The binder covers a patch on the bacterial nitrogen regulatory protein P-II that takes in one face of a helix, the loop that follows it and the edge of a strand.

Target sequence: MKEIKAIIRPHMLSKIMEALHALPYFPGVTVSDCQGQGRGRGSGGRFEATEETIYFAKMTKLELFCADDICDGIVDTICKAAHTGSPDDGLIAVIDLSRLVSIRTGKEQEKAV

Starting binder, a 63-residue minibinder: QFFYDPAILARLEPKVFKLFARRMLKSGDPDNVEAVRAAARRNPKMRKAYREVRRELRREAGQ

Modelled complex:
């Protein structure tokens, strides 16, 4: 089992969600707002993060759990949908899960999702 | 269970909101149903999209 965590630009959310919804094996996704100390602070010269000034960029976090065999397809889908070529496009992390448990059923791994 | 935050749902493009709202309403999960309703209350575009989904679902059930 894998966890996929994507940190994306907020305005890309709709495009990414549409692409994920089109997948025949779509496992579902959790979406939240977050703030990160990110690259591109002071971009365009309007506001510059100096040594005395640090700011947080508003981002959107996507989290999902999936079987190993569909993980690469989901990562590719998110990457393609979120891509603009900008340094601030975001990141995807793939995490191996030793254990995944449904709180409701107690079922584990693929049966937990 | 995809969304519990109506503010996030209301940020989607209306056509994408309809795709997820349809799935969430058909689930019958009370938390999903409330999240969709709350998102619809946030702006006129989401309210229109919600009404369209509800109308479509009623039409399907009446066959």
């Amino acid at each position: 089992m894998k966890e996929i965590k994507a940190i994306i630009r907020p305005h890309m959310l709709s495009k990414i969600m549409e692409a994920l919804h089109a997948l025949p094996y779509f496992p579902g996704v959790t979406v939240s707002d977050c703030q990160g100390q990110g690259r591109g602070r002071g971009s365009g010269g309007r506001f510059e993060a100096t040594e005395e000034t640090i700011y947080f960029a508003k981002m959107t976090k996507l989290e999902l759990f999936c079987a190993d065999d569909i993980c690469d397809g989901i990562v590719d889908t998110i990457c393609k949908a979120a891509h603009t070529g900008s340094p601030d496009d975001g990141l995807i992390a793939v995490i191996d899960l030793s254990r995944l448990v449904s709180i409701r059923t107690g079922k584990e791994q693929e049966k937990a999702v | 269970q995809f969304f519990y935050d109506p503010a996030i749902l209301a940020r989607l493009e209306p056509k994408v909101f309809k795709l997820f709202a349809r799935r969430m309403l058909k689930s019958g999960d009370p938390d999903n149903v409330e999240a969709v309703r709350a998102a619809a209350r946030r702006n006129p575009k989401m309210r229109k999209a919600y009404r369209e989904v509800r109308r479509e679902l009623r039409r399907e059930a009446g066959q």

All structures and binding effects here are computed, and none has been measured. Mutations are always in the binder, and each mutant is compared with the working design, the best one so far.

## Mutant 1

What does L12→F/E13→D/G62→A do to the starting binder?

Prediction: It is harmful, leaving no reliable pose. Originally, loop residue L12 rests on target L13 and S14, E13 hydrogen-bonds through its backbone to target S14, and G62 has no lasting contact. Phenylalanine may crowd the helix, but the three effects cannot be separated.

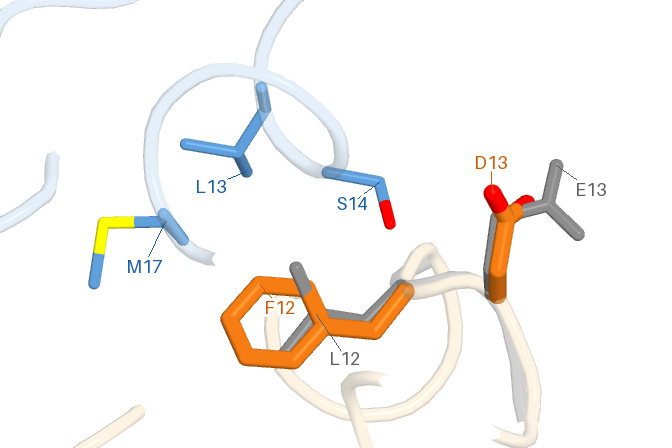
L12→F/E13→D beside target L13, S14 and M17, with old side chains gray, new ones orange and target residues blue. Dashes in these pictures mark polar contacts in a single prediction; the text counts only contacts that most of the models share.

## Mutant 2

How does R23→Y fare?

Prediction: The swap is harmful. R23, in the binder's second helix, lies against target F26, whereas the tyrosine mutant cannot be placed with confidence. A rigid ring may fit less easily than arginine's flexible chain.

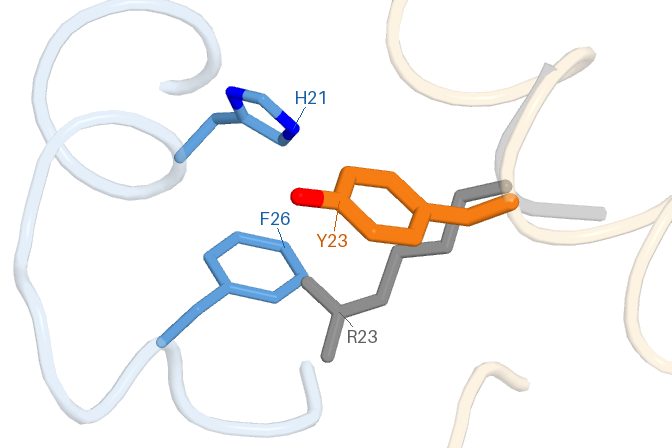
R23→Y near target H21 and F26.

## Mutant 3

What follows from F2→R/E13→Q/L19→F?

Prediction: Together they are very harmful, and the pose becomes uncertain. Before mutation, F2 covers target F26, G28 and V29, E13 meets target S14, and L19 leans on target H21. Putting a charge on the nonpolar loop patch is one plausible cause.

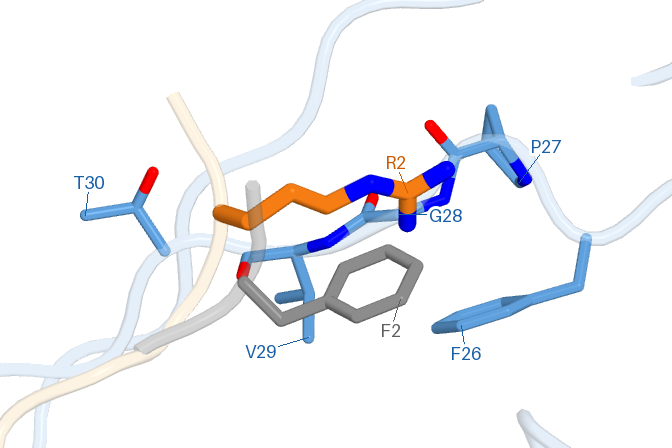
F2→R overlaid on the earlier pose, beside target F26 through T30.

## Mutant 4

What is the effect of V16→A?

Prediction: A harmful one. V16, in the second helix, nestles against target M17 and E18. Alanine gives no dependable pose, probably because it is too small to fill that space.

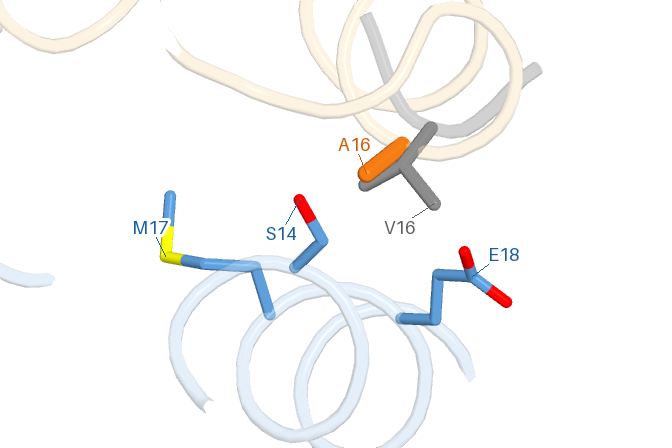
V16→A facing target S14, M17 and E18.

## Mutant 5

How does F2→Y compare?

Prediction: It is harmless, with no real gain either. Tyrosine keeps contact with target G28 and V29, trades target F26 for P27 and F65, and hydrogen-bonds to the F65 backbone. The gains may simply offset the loss, so the working design stays.

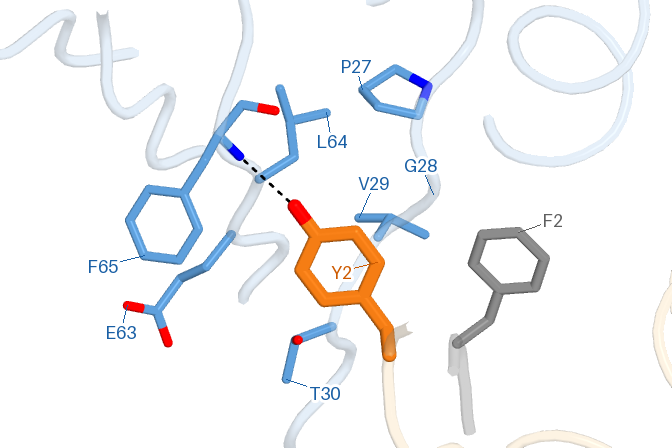
F2→Y among target P27, G28, V29 and F65.

## Mutant 6

What happens with F20→W?

Prediction: This mutation is helpful and enters the working design. F20, in the second helix, sits among target M17, H21 and F26. Tryptophan keeps all three, reaches target L20 and hydrogen-bonds to the target M17 backbone. Its larger ring, with an NH donor, seems to suit this hollow. Nearby, the binder's L19 backbone gains a hydrogen bond to target H21, and R23 gains one to that histidine's backbone.

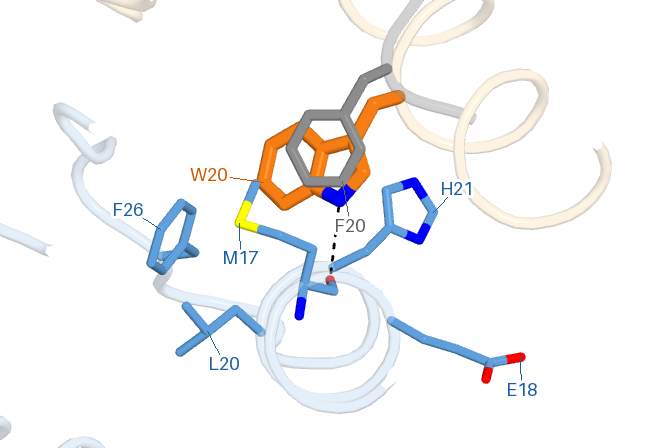
F20→W among target M17, L20, H21 and F26.

## Mutant 7

What does L19→A do?

Prediction: It is very harmful. L19 both presses against target H21 and hydrogen-bonds to it, and with alanine no trustworthy pose emerges. Alanine has the same backbone atoms, so the lost side-chain packing is the likelier cause.

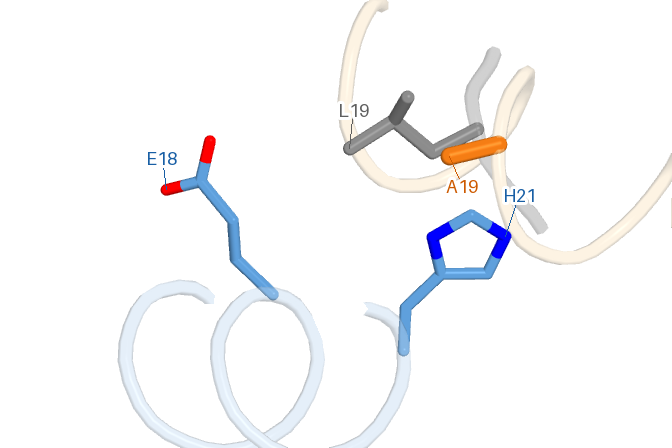
L19→A near target E18 and H21.

## Mutant 8

How does F3→N/Y4→A/E13→D turn out?

Prediction: The trio is helpful, and all three are carried forward. F3 and Y4 only graze the target around V29. Now N3 makes backbone-to-backbone hydrogen bonds with target V29 and V31 and touches T30, while A4 just brushes target V31. Binder Q1 also pairs with the target V29 backbone, and F2 leaves target G28. Shedding two rings may let the binder's tail lie along the strand, though no mutation is tested alone. D13 keeps the contacts with target S14, which suggests that L12→F or G62→A is the trouble in mutant 1.

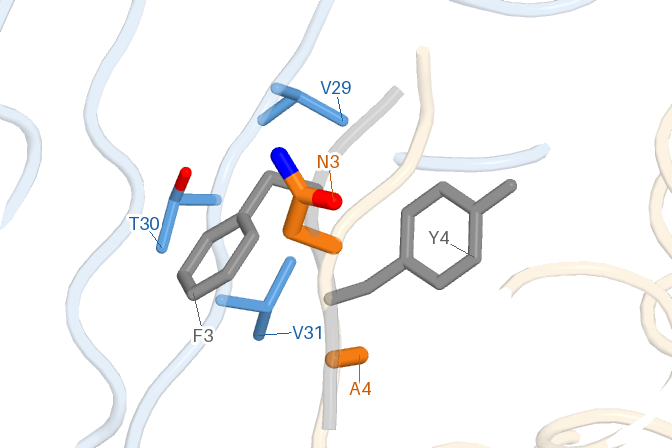
F3→N/Y4→A along target V29, T30 and V31.

## Mutant 9

What comes of F2→D/L19→F/R23→A?

Prediction: The combination is very harmful and has no credible pose. In the working design, F2 lies on target M17, V29 and V31, while L19 and R23 hold target H21. Aspartate is a poor match for nonpolar surface and alanine lacks arginine's hydrogen-bonding group, so several causes are possible.

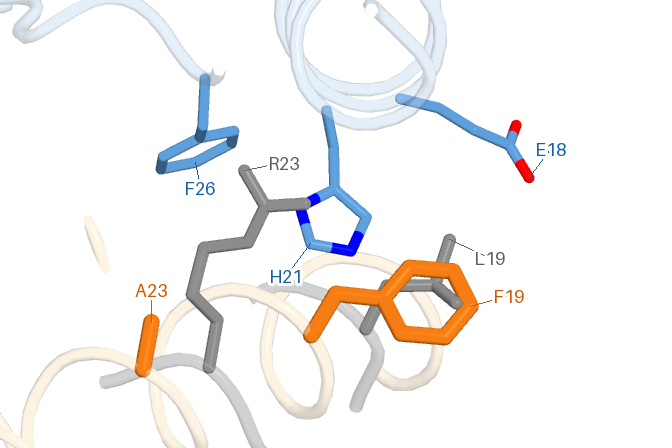
L19→F/R23→A around target E18, H21 and F26.

## Mutant 10

What about F2→L/N32→E?

Prediction: The pair is helpful and joins the working design. Leucine keeps phenylalanine's contacts with target M17 and V29 but loses V31. Position 32, in the binder's third helix, has no steady target contact in either form. The contacts do not explain the gain, and either mutation could be responsible.

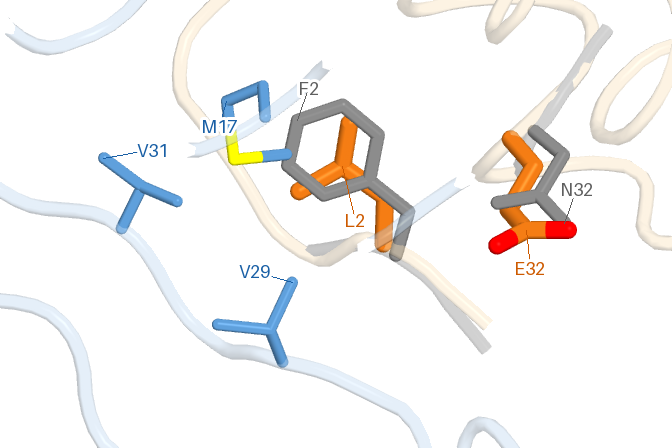
F2→L/N32→E, with target M17, V29 and V31 shown.

## Mutant 11

How does L2→P affect the design?

Prediction: Proline is very harmful. It leaves target M17 and V29 to touch and hydrogen-bond with target T30. Binder Q1 loses its backbone bond to target V29, and N3 loses target T30 and V31. Proline's constrained backbone probably disrupts the strand pairing.

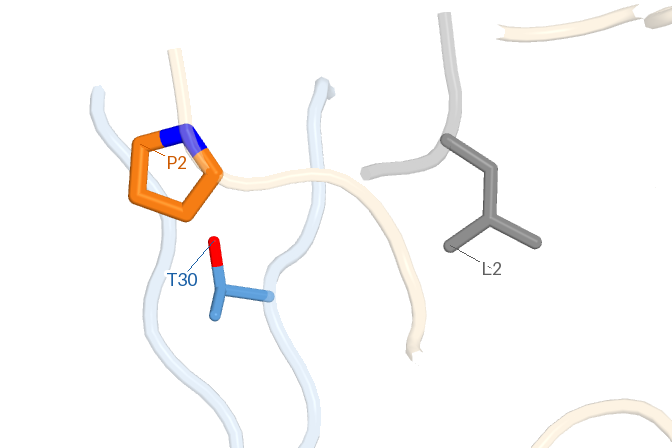
L2→P near target T30, with the old binder overlaid on the new pose.

## Mutant 12

What does L12→V/R23→L bring?

Prediction: A very harmful change, with no convincing pose. L12 spans target L13, S14 and M17, which the shorter valine may not manage. Leucine at 23 cannot reproduce arginine's hydrogen bond to the target H21 backbone. Either could matter.

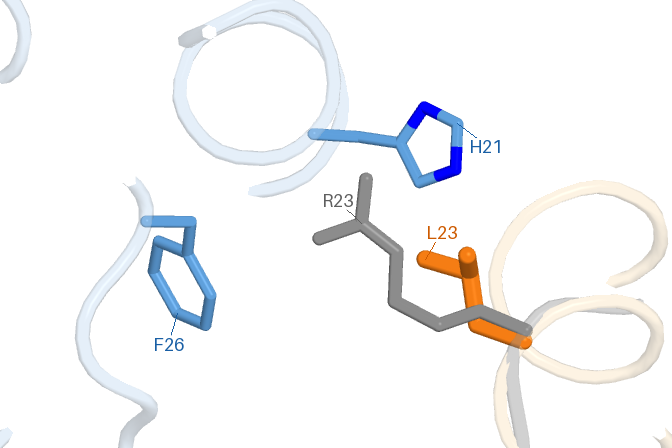
R23→L overlaid on the earlier pose, near target H21 and F26.

## Mutant 13

Where does L2→I/A4→L/D13→E lead?

Prediction: This set is harmful. Position 2 moves from target M17 and V29 to F26, while L4 settles on target M17, V29 and V31. E13 still meets target S14. Binder Q1 loses its backbone bond to target V29, and I8 loses target S32 and D33. The bulkier residue at 4 may be displacing the tail.

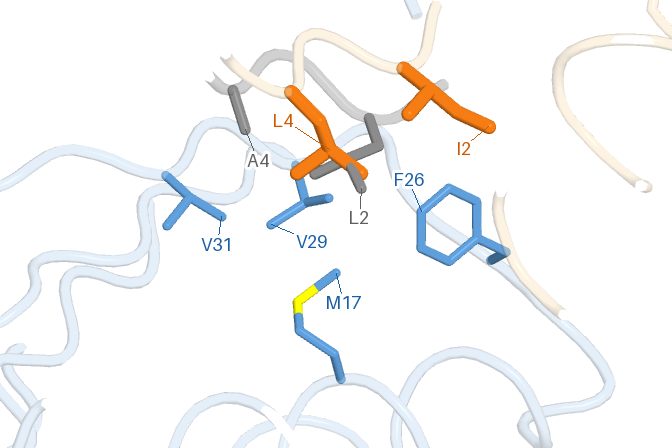
L2→I/A4→L beside target M17, F26, V29 and V31.

## Mutant 14

How does N3→D/L12→F perform?

Prediction: It is very harmful, and no pose can be trusted. N3 normally pairs with the target strand, and L12 fits against the target helix. Phenylalanine at 12 also appears in mutant 1, hinting at crowding, but the new charge at 3 may contribute.

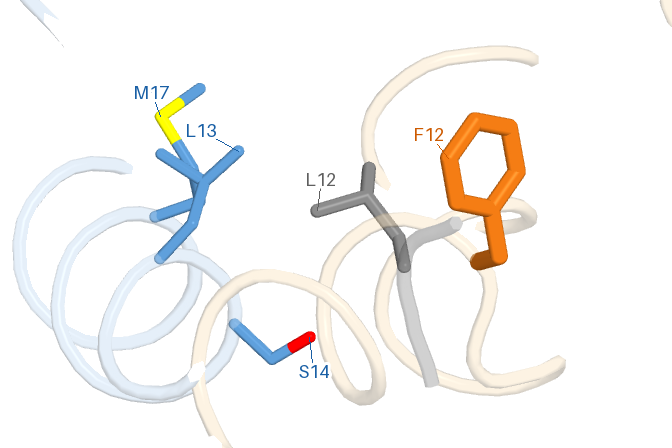
L12→F overlaid on the earlier pose, against target L13, S14 and M17.

## Mutant 15

What results from L19→Q/R23→K?

Prediction: These mutations are very harmful, leaving the placement unresolved. Both original residues grip target H21. Glutamine is more polar than leucine, and lysine keeps arginine's charge but not its flat, hydrogen-bonding tip, so either may loosen that grip.

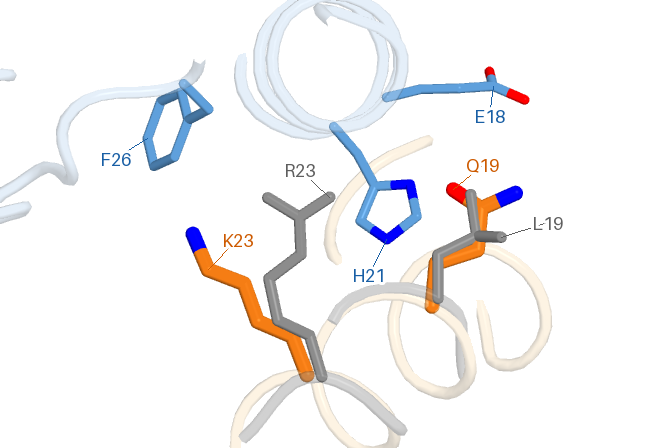
L19→Q/R23→K overlaid on the earlier pose, around target E18, H21 and F26.

## Mutant 16

What is the outcome of K15→Y/L19→I?

Prediction: Very harmful. In the second helix, Y15 touches target E18 but cannot form lysine's salt bridge. I19 still meets target H21 without the backbone hydrogen bond, and binder W20 slips off target L20. Lost charge pairing and altered branching could both contribute.

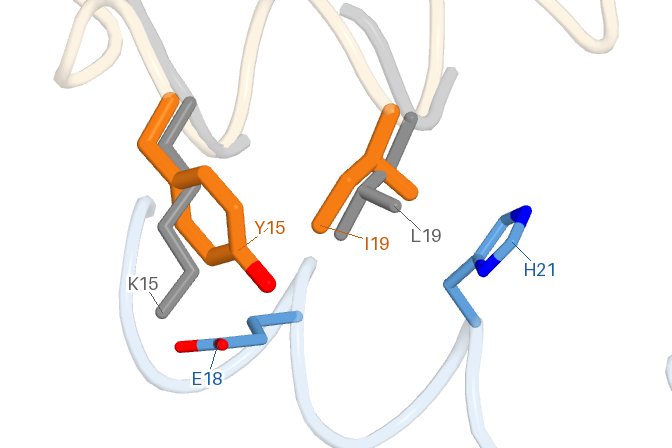
K15→Y/L19→I facing target E18 and H21.

## Mutant 17

What does R11→F/R23→Q do?

Prediction: The two are very harmful together, with no reliable pose. R11, in the first helix, forms a salt bridge with target D33 that phenylalanine cannot make. Glutamine at 23 may also be too short to reach the target H21 backbone.

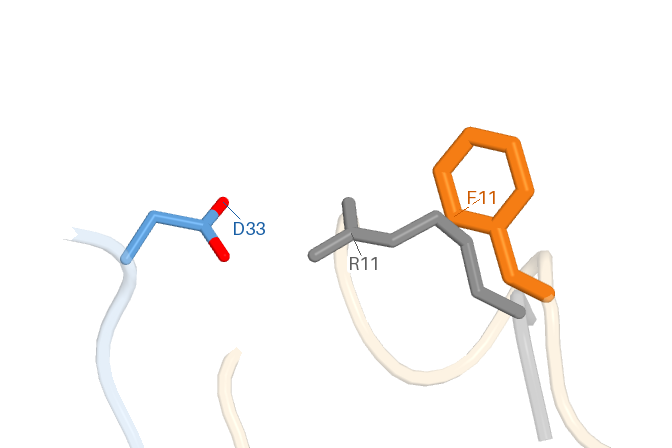
R11→F overlaid on the earlier pose, near target D33.

## Mutant 18

How does V16→A fare in the current working design?

Prediction: Here it is very harmful. V16 now touches target S14 as well as M17 and E18, and alanine again leaves the pose in doubt. Gains elsewhere apparently cannot replace this central packing.

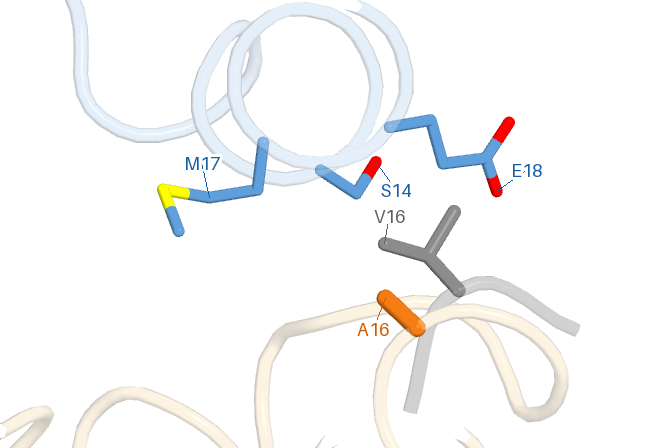
V16→A against target S14, M17 and E18.

## What the target wants

The best design is mutant 10, carrying F2→L/F3→N/Y4→A/E13→D/F20→W/N32→E. It is predicted to bind far better than the starting binder, with a confidently modelled interface.

Final sequence: QLNADPAILARLDPKVFKLWARRMLKSGDPDEVEAVRAAARRNPKMRKAYREVRRELRREAGQ

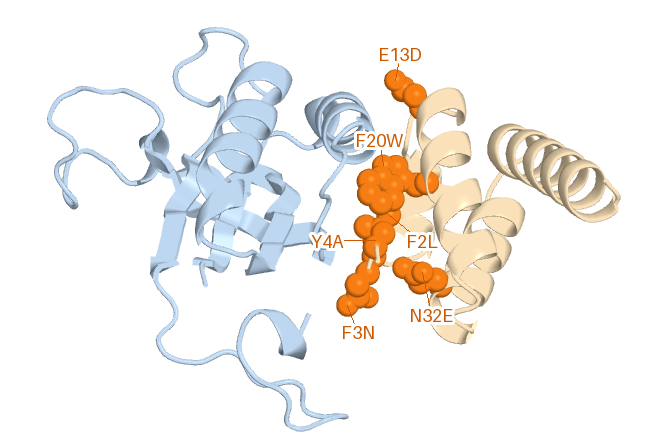
The final complex, with the target pale blue, the binder pale orange and side chains that differ from the start as orange spheres.

Along the target helix, the predictions favor nonpolar binder residues of the right size: leucine at 12, valine at 16 and tryptophan at 20 around target M17, and leucine at 19 against target H21. Arginine at 23 bonds to the backbone of that histidine, and every mutant replacing it fares worse.

Along the target strand, they favor a binder tail that pairs its backbone with target V29 and V31, with leucine at 2, asparagine at 3 and alanine at 4. Binder I8 covers target V31 through D33, and D13 meets target S14. Positive charges at 11 and 15 complement target D33 and E18, though neither is tested alone.

The clearest things to avoid are proline at 2, alanine at 16 or 19, and tyrosine at 23. Charge at 2, bulk at 4 and phenylalanine at 12 also look unfavorable, but that evidence comes only from combined mutations.